# Designing a Minibinder Against a Glucose-6-Phosphate Isomerase Family Protein

The target is a glucose-6-phosphate isomerase family protein from Aeromonas, and the sequence shown may be only one domain of it. Enzymes with this activity interconvert glucose-6-phosphate and fructose-6-phosphate. The binder is a 70-residue minibinder.

Target sequence: MLPSSGVEGDLNMGVTHLEAGMIGNEFFMTRGHIHARAEQAEYYFGLCGRGLLLLQDMAGVCRLEQVFAGSVHHIPGHVAHRLVNTGETQLSALAVWPAIAGHDYRLMAERGFGLRVVAGKEGEPCVVSSEVSVSIT

Starting binder sequence: MLRITIEFYYPYNDESLEIGERIFEEYAELLRQVPGFELEENVYEYYDDDDDDEYGYLVRVYQLILTLIR

Computed backbone of the complex, before any changes:
Amino acid sequence: MLPSSGVEGDLNMGVTHLEAGMIGNEFFMTRGHIHARAEQAEYYFGLCGRGLLLLQDMAGVCRLEQVFAGSVHHIPGHVAHRLVNTGETQLSALAVWPAIAGHDYRLMAERGFGLRVVAGKEGEPCVVSSEVSVSIT
Amino acid sequence: MLRITIEFYYPYNDESLEIGERIFEEYAELLRQVPGFELEENVYEYYDDDDDDEYGYLVRVYQLILTLIR
């Protein structure tokens, strides 16, 4: 957990450049986190490239938003998030968040995201469950 | 207080890291010249084993942090 070093009322900003490619059959992605001050929200802005923003609430419910140049994304408080590069070029996004928010990588490292984005038969992005039951005969 | 972070994420392999190190140094060189800001340059790795196979993978992060000098 990275505690906040900011002042209430201040904003931080950051640019993430996420390289294109695959690790195994999974599209390359950021680590994923929630804010240490969980009620604190964030905005993401797509700059270039194409990808997905994976969002997961505290109940484990996931949703996906497409990221592209000019896209705008509101990440509510209590929502974990992860950026996935599904394109053939680098994906870049600008993030703006409250300076007091901090980052907590431990919770999502232990809990994990309920969805993964993998390559389909023709290389297309496909969304699959990370907790697939294998009670198949 | 203004704090700006720029991060570059690469899979840990020779080709990607050669490109990443060049880009990182080019950005760092330019940013070292910006008056009024302190520049922090960090390079780190983390291990991602979030998929179902037995092997995880290393991710290289090149990080630049600009902080307004007060």

The site combines a target strand, running from L11 to L18, with a nearby loop from I23 to R31. The strand offers backbone for pairing and side chains such as M13, V15 and H17. The loop offers greasy I23 and F28, but also charged E26 and R31. Two more arginines, R82 and R116, lie close by.

In the starting design, the binder's first strand (R3 to P11) paired with the target strand through backbone hydrogen bonds at R3, T5, E7 and Y9. Binder Y46, on the second strand, held target R31, while Y57 and V59 on the third strand met I23 and F28. An acidic run, D48 to D53, faced a mixed patch: D50 and D52 formed salt bridges with R82 and R116, but D51 sat near the like-charged E26.

Both structures and outcomes here are computed, not measured, and no design has been tested for binding. Each design was compared with the running best, and replaced it only if its predicted binding was better.

## 1. F8I

This edit exchanged the phenylalanine at binder position 8, on the first strand, for isoleucine. Predicted binding was far weaker, so the starting design remained the running best. F8 had rested against target H17. With I8, the model gave no reliable placement of the binder, so the new contacts could not be read. Losing the flat aromatic ring beside H17 may have been part of the problem.

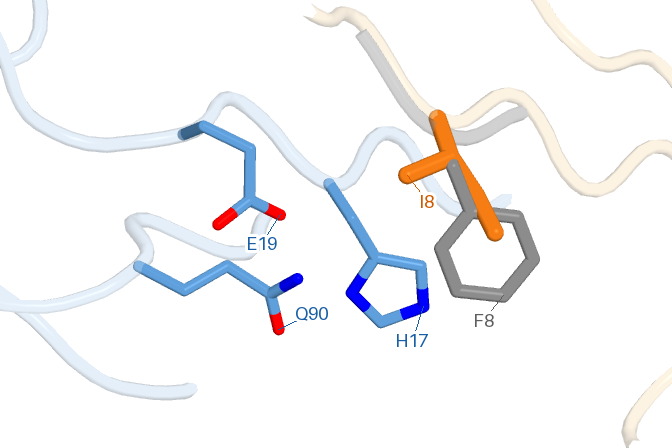
Close-up of F8I near target H17, E19 and Q90, with the old side chain gray, the new one orange and the target's residues blue. Only one of the repeated predictions is pictured each time, with dashes for its possible hydrogen bonds; the text counts only contacts that most of the models share.

## 2. T5I

At binder position 5, also on the first strand, threonine became isoleucine. Predicted binding was essentially unchanged, and the edit was not carried forward. T5 had paired with target M13 and V15 through its backbone, and I5 kept that pairing. The larger side chain also reached target L2, N12 and W97, yet this extra contact brought no predicted gain.

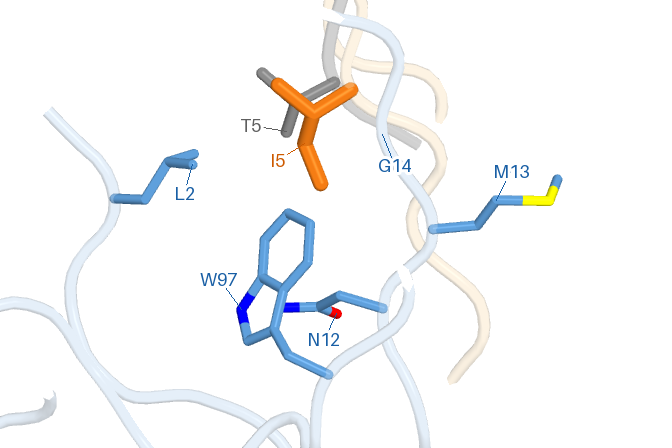
Close-up of T5I, with target L2, N12, M13, G14 and W97.

## 3. D48Q

Here the aspartate at binder position 48, at the start of the acidic run, became glutamine. The design scored above the running best and replaced it. D48 had made only slight contact with target R82; Q48 touched T30, R31 and R82, just as lightly. Binder D50 now lay near the like-charged E26. Since the direct contacts changed so little, the gain may owe something to having one fewer negative charge in a crowded acidic stretch.

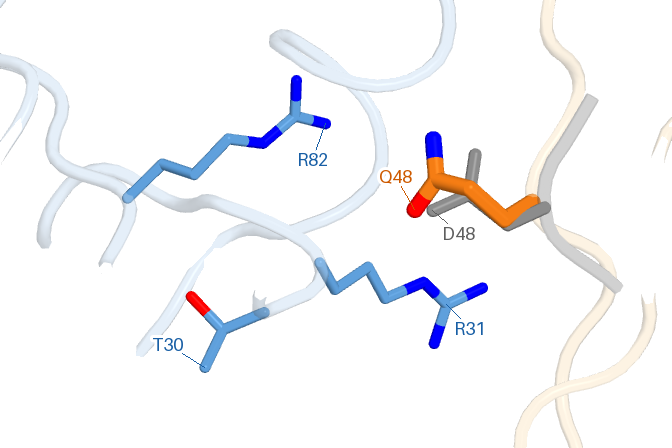
Close-up of D48Q, with target T30, R31 and R82.

## 4. E7Y

This edit put tyrosine in place of glutamate at binder position 7, in the middle of the first strand. Predicted affinity was about the same, and E7 was retained. Both residues made the same backbone hydrogen bonds with target V15 and H17. The negative charge therefore seemed dispensable here, at least when tyrosine replaced it.

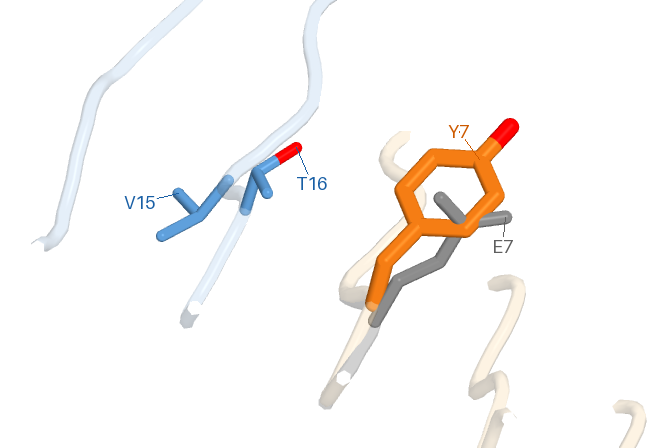
Close-up of E7Y, with target V15 and T16.

## 5. R3Q/F8I

Two first-strand edits were made together: arginine to glutamine at position 3, and phenylalanine to isoleucine at position 8. The pair was computed to be unfavorable, and the running best stood. R3 had paired with target M13 through its backbone, whereas Q3 only grazed N12 and M13. I8 still lay against H17, and binder Y27 gained a hydrogen bond to H17, but P11 lost its contact with E19. The weakened strand pairing may have contributed, though the two edits cannot be separated.

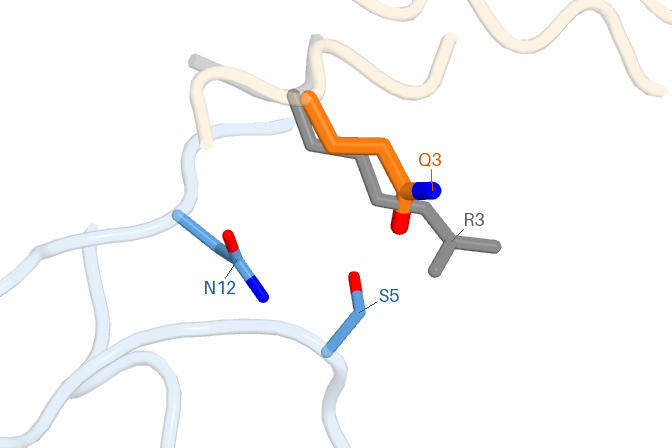
Close-up of R3Q, with target S5 and N12.

## 6. R3L/Y46L

Leucine replaced both the arginine at position 3 and the tyrosine at position 46, on the second strand. Predicted binding was reduced, and neither edit was kept. L3 preserved the backbone pairing with target M13 and added contacts with N12, including a hydrogen bond from its own backbone. Y46 had rested against target R31 and hydrogen-bonded to its backbone; L46 made only slight contact. Leucine's side chain cannot form that hydrogen bond, a likely part of the loss, but the whole binder also shifted and R3L was not tested alone.

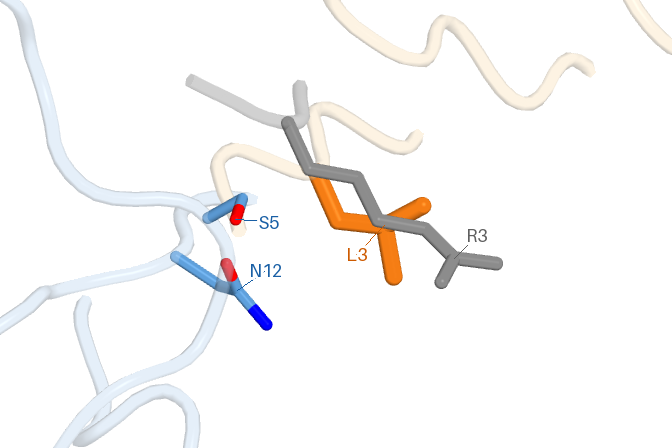
Close-up of R3L, with target S5 and N12.

## 7. T5D

Position 5 was edited again, this time from threonine to aspartate. Predicted binding was unchanged, so T5 stayed. D5 kept the backbone pairing with target M13 and V15, and neighboring binder R3 came to rest against N12. Isoleucine and aspartate differ greatly in polarity, yet both were tolerated, which suggests that the backbone matters more than the side chain here.

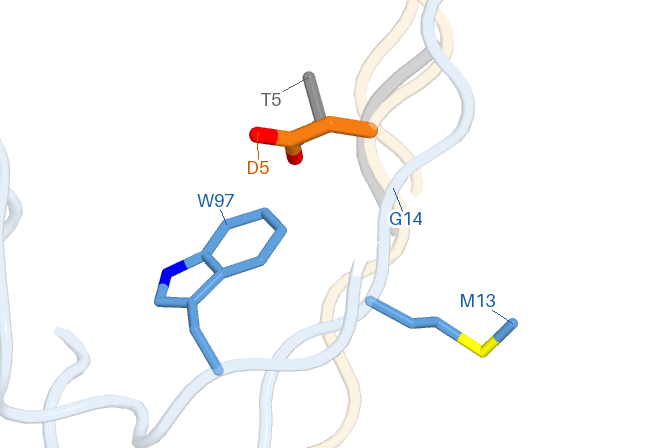
Close-up of T5D, with target M13, G14 and W97.

## 8. D51Y/D52S

Two neighboring loop aspartates changed together: position 51 became tyrosine and position 52 became serine. Predicted affinity was higher, and the pair became part of the running best. Neither aspartate had held a steady target contact in that design. Y51 now lay against target I23 and E26, while S52 lightly touched E26 and R116. Binder D50 moved out of its unfavorable closeness to E26 and formed a salt bridge with R82. Fewer negative charges near E26 may have helped, but the two edits were not tested apart.

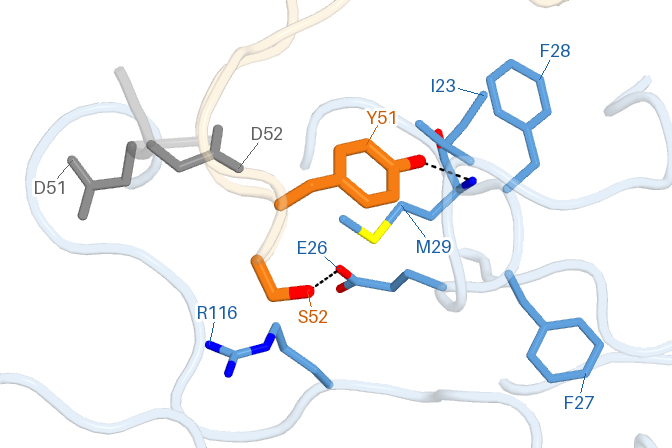
Close-up of D51Y/D52S, with the old binder laid onto the new pose and target I23, E26, F27, F28, M29 and R116 shown.

## 9. E7V/F8Y/Y27F

This design combined valine at position 7, tyrosine at position 8 and phenylalanine at position 27, on the helix. It scored far below the running best and was set aside. V7 kept the backbone pairing with target V15 and H17, and Y8 still lay against H17. F27 lost Y27's slight touch on H17. Elsewhere, binder Y9 gained contact with T30 while Y57 lost F28. These modest changes do not explain so large a drop, and no single edit can be blamed.

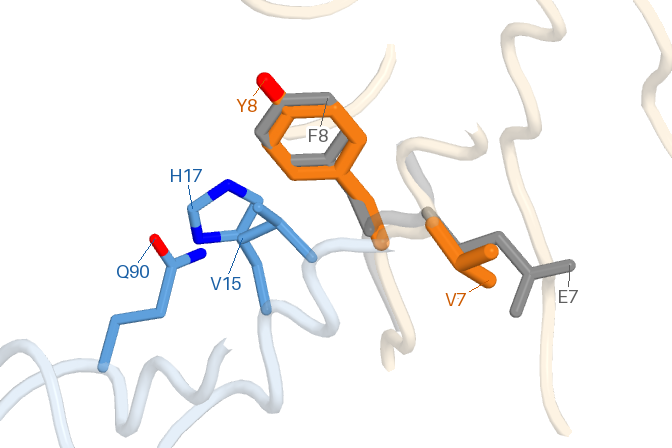
Close-up of E7V/F8Y, with target V15, H17 and Q90.

## 10. M1L/I4F/Y10V

Three edits near the front of the binder were combined: methionine to leucine at position 1, isoleucine to phenylalanine at 4, and tyrosine to valine at 10. Predicted binding was weaker, and the running best was unchanged. M1 had lightly touched target V7 and D10; L1 held nothing steadily. F4 extended I4's contact with M13 to include G14 and V15, while V10 met E19 less firmly than Y10 had. The contacts thus pointed both ways, and this design alone could not say which edit was costly.

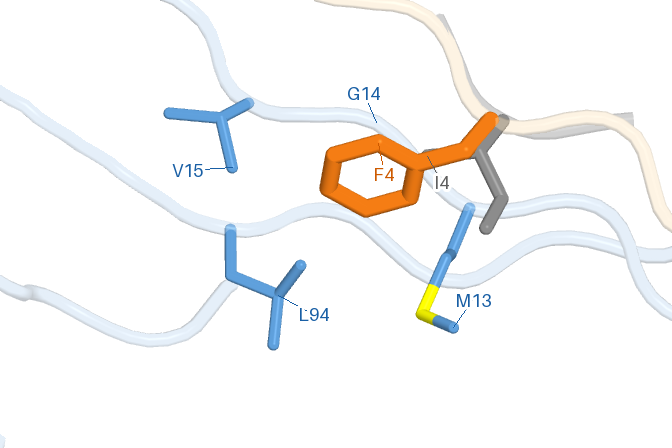
Close-up of I4F, with target M13, G14, V15 and L94.

## 11. Y9F

Tyrosine became phenylalanine at binder position 9, on the first strand. The predicted affinity was no different, and Y9 was retained. Both residues lay against target T16, L18 and F28, and both paired through the backbone with H17 and E19. The edit removes only a hydroxyl group, which apparently contributed little.

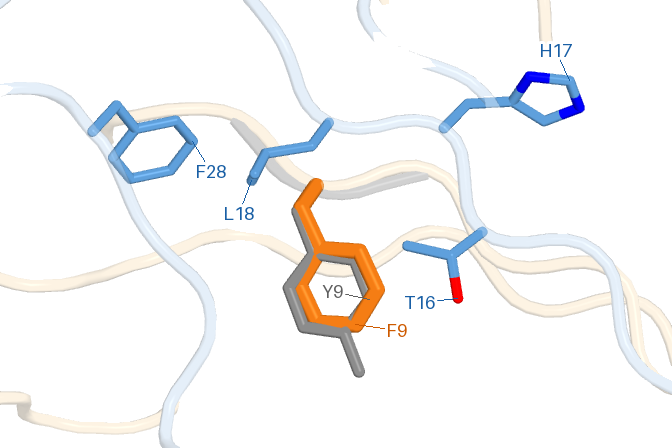
Close-up of Y9F, with target T16, H17, L18 and F28.

## 12. Y27H

On the helix, the tyrosine at position 27 became histidine. Predicted binding held level, and the edit was not adopted. Y27 had only brushed target H17, and H27 made no steady contact at all. With so little contact to lose, a neutral result is unsurprising.

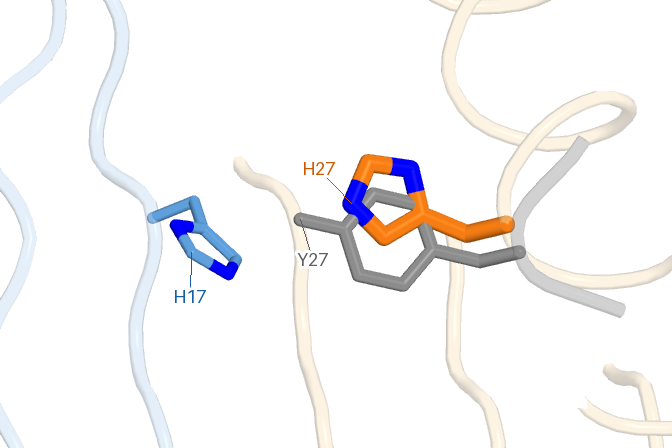
Close-up of Y27H, with target H17.

## 13. I4F/Y10V/I23Q

The phenylalanine at position 4 and valine at position 10 returned, now joined by glutamine in place of isoleucine at position 23, on the helix. The combination was computed to be favorable, and all three edits were carried forward. F4 again reached target M13, G14 and V15. V10 kept Y10's contact with E19, although P11 lost its own. I23 had touched nothing steadily, whereas Q23 formed a hydrogen bond to Q90, an interaction isoleucine's side chain cannot make. Compared with M1L/I4F/Y10V, the difference must lie in keeping M1, adding Q23, or both.

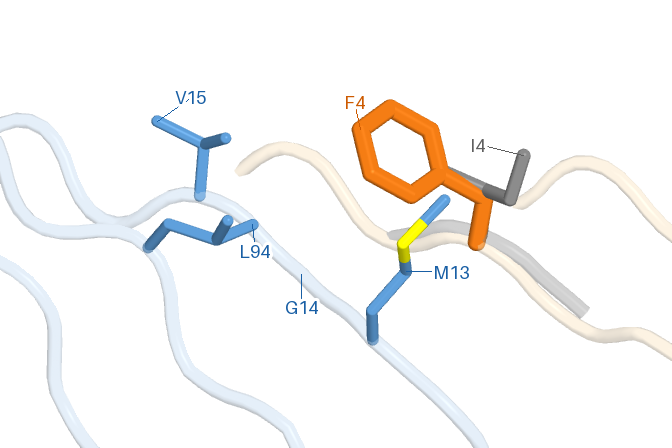
Close-up of I4F, with target M13, G14, V15 and L94.

## 14. E7R

Position 7 was tested once more, with arginine replacing glutamate. Predicted binding was much weaker, and E7 remained. E7 had paired through its backbone with target V15 and H17, but the arginine version gave no dependable pose to compare. Because uncharged tyrosine had been tolerated here, a positive charge may be what this position disfavors, rather than the loss of a negative one.

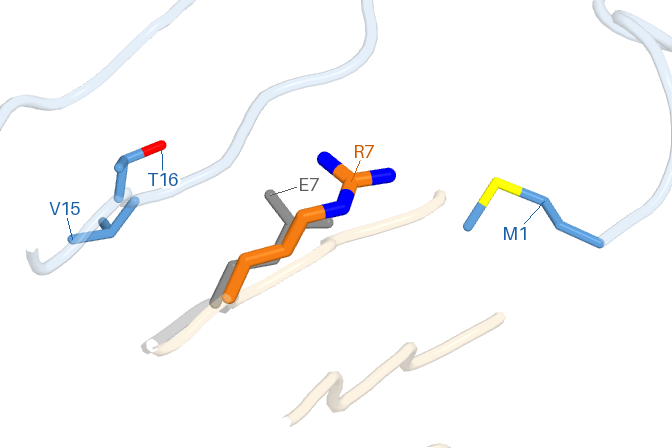
Close-up of E7R, with the variant laid onto the earlier design's pose and target M1, V15 and T16 shown.

## 15. F4Y/I6L/Y51F

This design joined two first-strand edits, phenylalanine to tyrosine at position 4 and isoleucine to leucine at 6, with tyrosine to phenylalanine at loop position 51. It scored below the running best, so none was kept. Y4 held the same target residues as F4: M13, G14 and V15. L6 met V15 more firmly than I6 had. F51 kept E26 but lost Y51's contact with I23. That loss may have mattered, though the combination leaves the cause open.

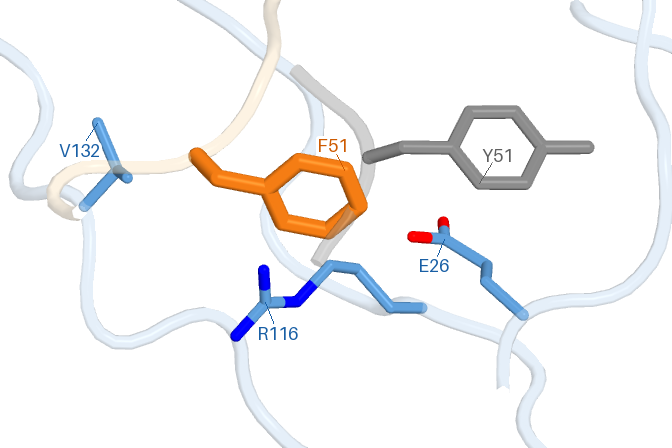
Close-up of Y51F, with the old binder laid onto the new pose and target E26, R116 and V132 shown.

## 16. V10A/Y27A/Q63G

Alanine replaced both the valine at position 10 and the tyrosine at position 27, while glycine replaced the glutamine at position 63, on the third strand. Predicted binding was reduced, and the running best stayed in place. V10's contact with target E19 thinned to a light touch on E19 and F28, and A27 lost the slight contact with H17. Position 63 met no target residue steadily before or after. D50 gained a salt bridge with R116, but this did not rescue the design. Alanine's smaller size at position 10 may have contributed, though it was not tested alone.

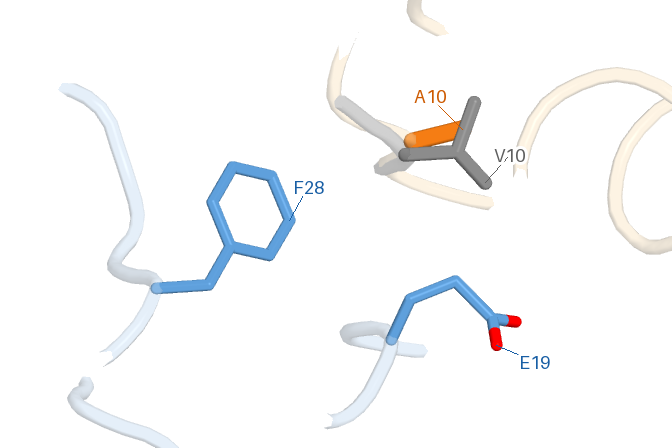
Close-up of V10A, with target E19 and F28.

## 17. Y51K

The loop tyrosine at position 51 became lysine. Predicted binding was unchanged, and Y51 was kept. Y51 had rested against target I23 and E26; K51 instead lay against E110, while binder F4 lost its contact with V15. Lysine's attraction to an oppositely charged glutamate may have offset the lost contacts.

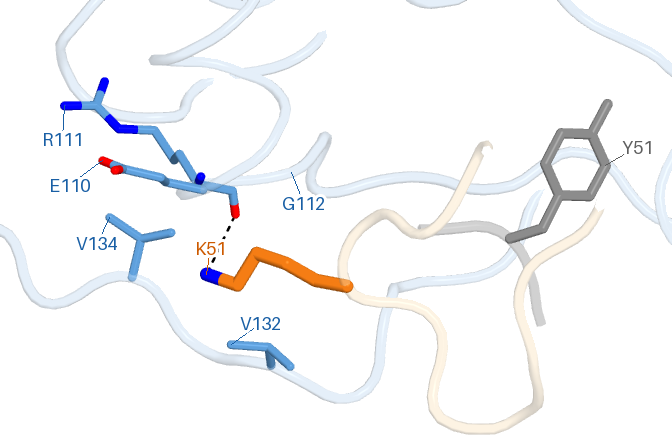
Close-up of Y51K, with the old binder laid onto the new pose and target E110, R111, G112, V132 and V134 shown.

## 18. D50S

Finally, the aspartate at loop position 50 became serine. Predicted binding was stronger, and the edit was carried forward. D50 had held a salt bridge with target R82; S50 made only light contact with I23, E26 and R116. In exchange, binder D49 formed a salt bridge with R116, along with a hydrogen bond from its own backbone, and Q48 settled against M29. These new contacts plausibly repaid the lost bridge.

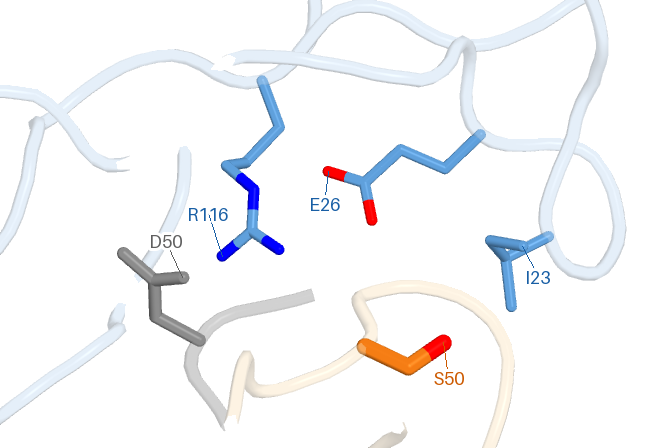
Close-up of D50S, with the old binder laid onto the new pose and target I23, E26 and R116 shown.

## The final design

The last running best was the overall best, with predicted binding far stronger than the starting design's. It carried D48Q, D51Y/D52S, I4F/Y10V/I23Q and D50S.

Final binder sequence: MLRFTIEFYVPYNDESLEIGERQFEEYAELLRQVPGFELEENVYEYYQDSYSDEYGYLVRVYQLILTLIR

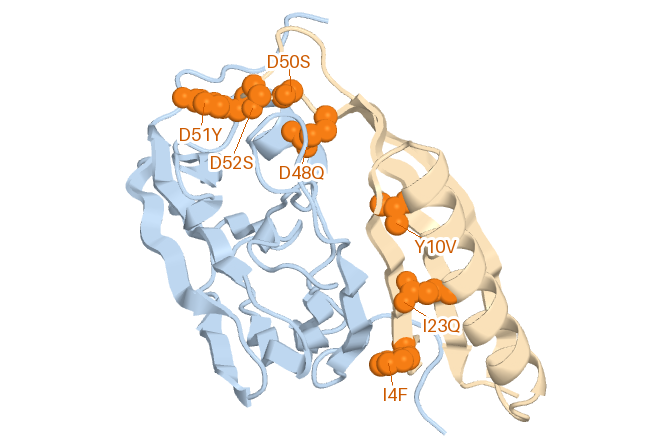
The whole final complex, with the target pale blue, the binder pale orange, and side chains that differ from the start shown as orange spheres.

## What this target wants from a binder

The predictions favor a first strand that pairs closely with the target's M13 to E19 stretch. At binder position 5, where quite different side chains were tolerated, the backbone appears to do most of the work. Position 7 accepted tyrosine, but arginine was strongly disfavored. Position 8 favors phenylalanine against H17: isoleucine alone was costly, and tyrosine appeared only in a failing combination. Position 9 wants an aromatic ring, with or without the hydroxyl.

Phenylalanine at position 4, valine at 10 and glutamine at 23 were favored together, so their separate worth is unknown. Keeping R3, M1 and Y46 also looks prudent, though their replacements were tested only in combinations. Y46 has the clearest contact-based case, through its hold on R31.

Around the loop, the predictions favor thinning the acidic run rather than erasing it. Replacing D48 and D50 with uncharged polar residues helped each time, as did the joint change to Y51 and S52, while the remaining D49 found R116. Position 51 tolerated either tyrosine or lysine. The main things to avoid are crowded negative charge near E26, arginine at position 7, and loss of the aromatic ring at position 8.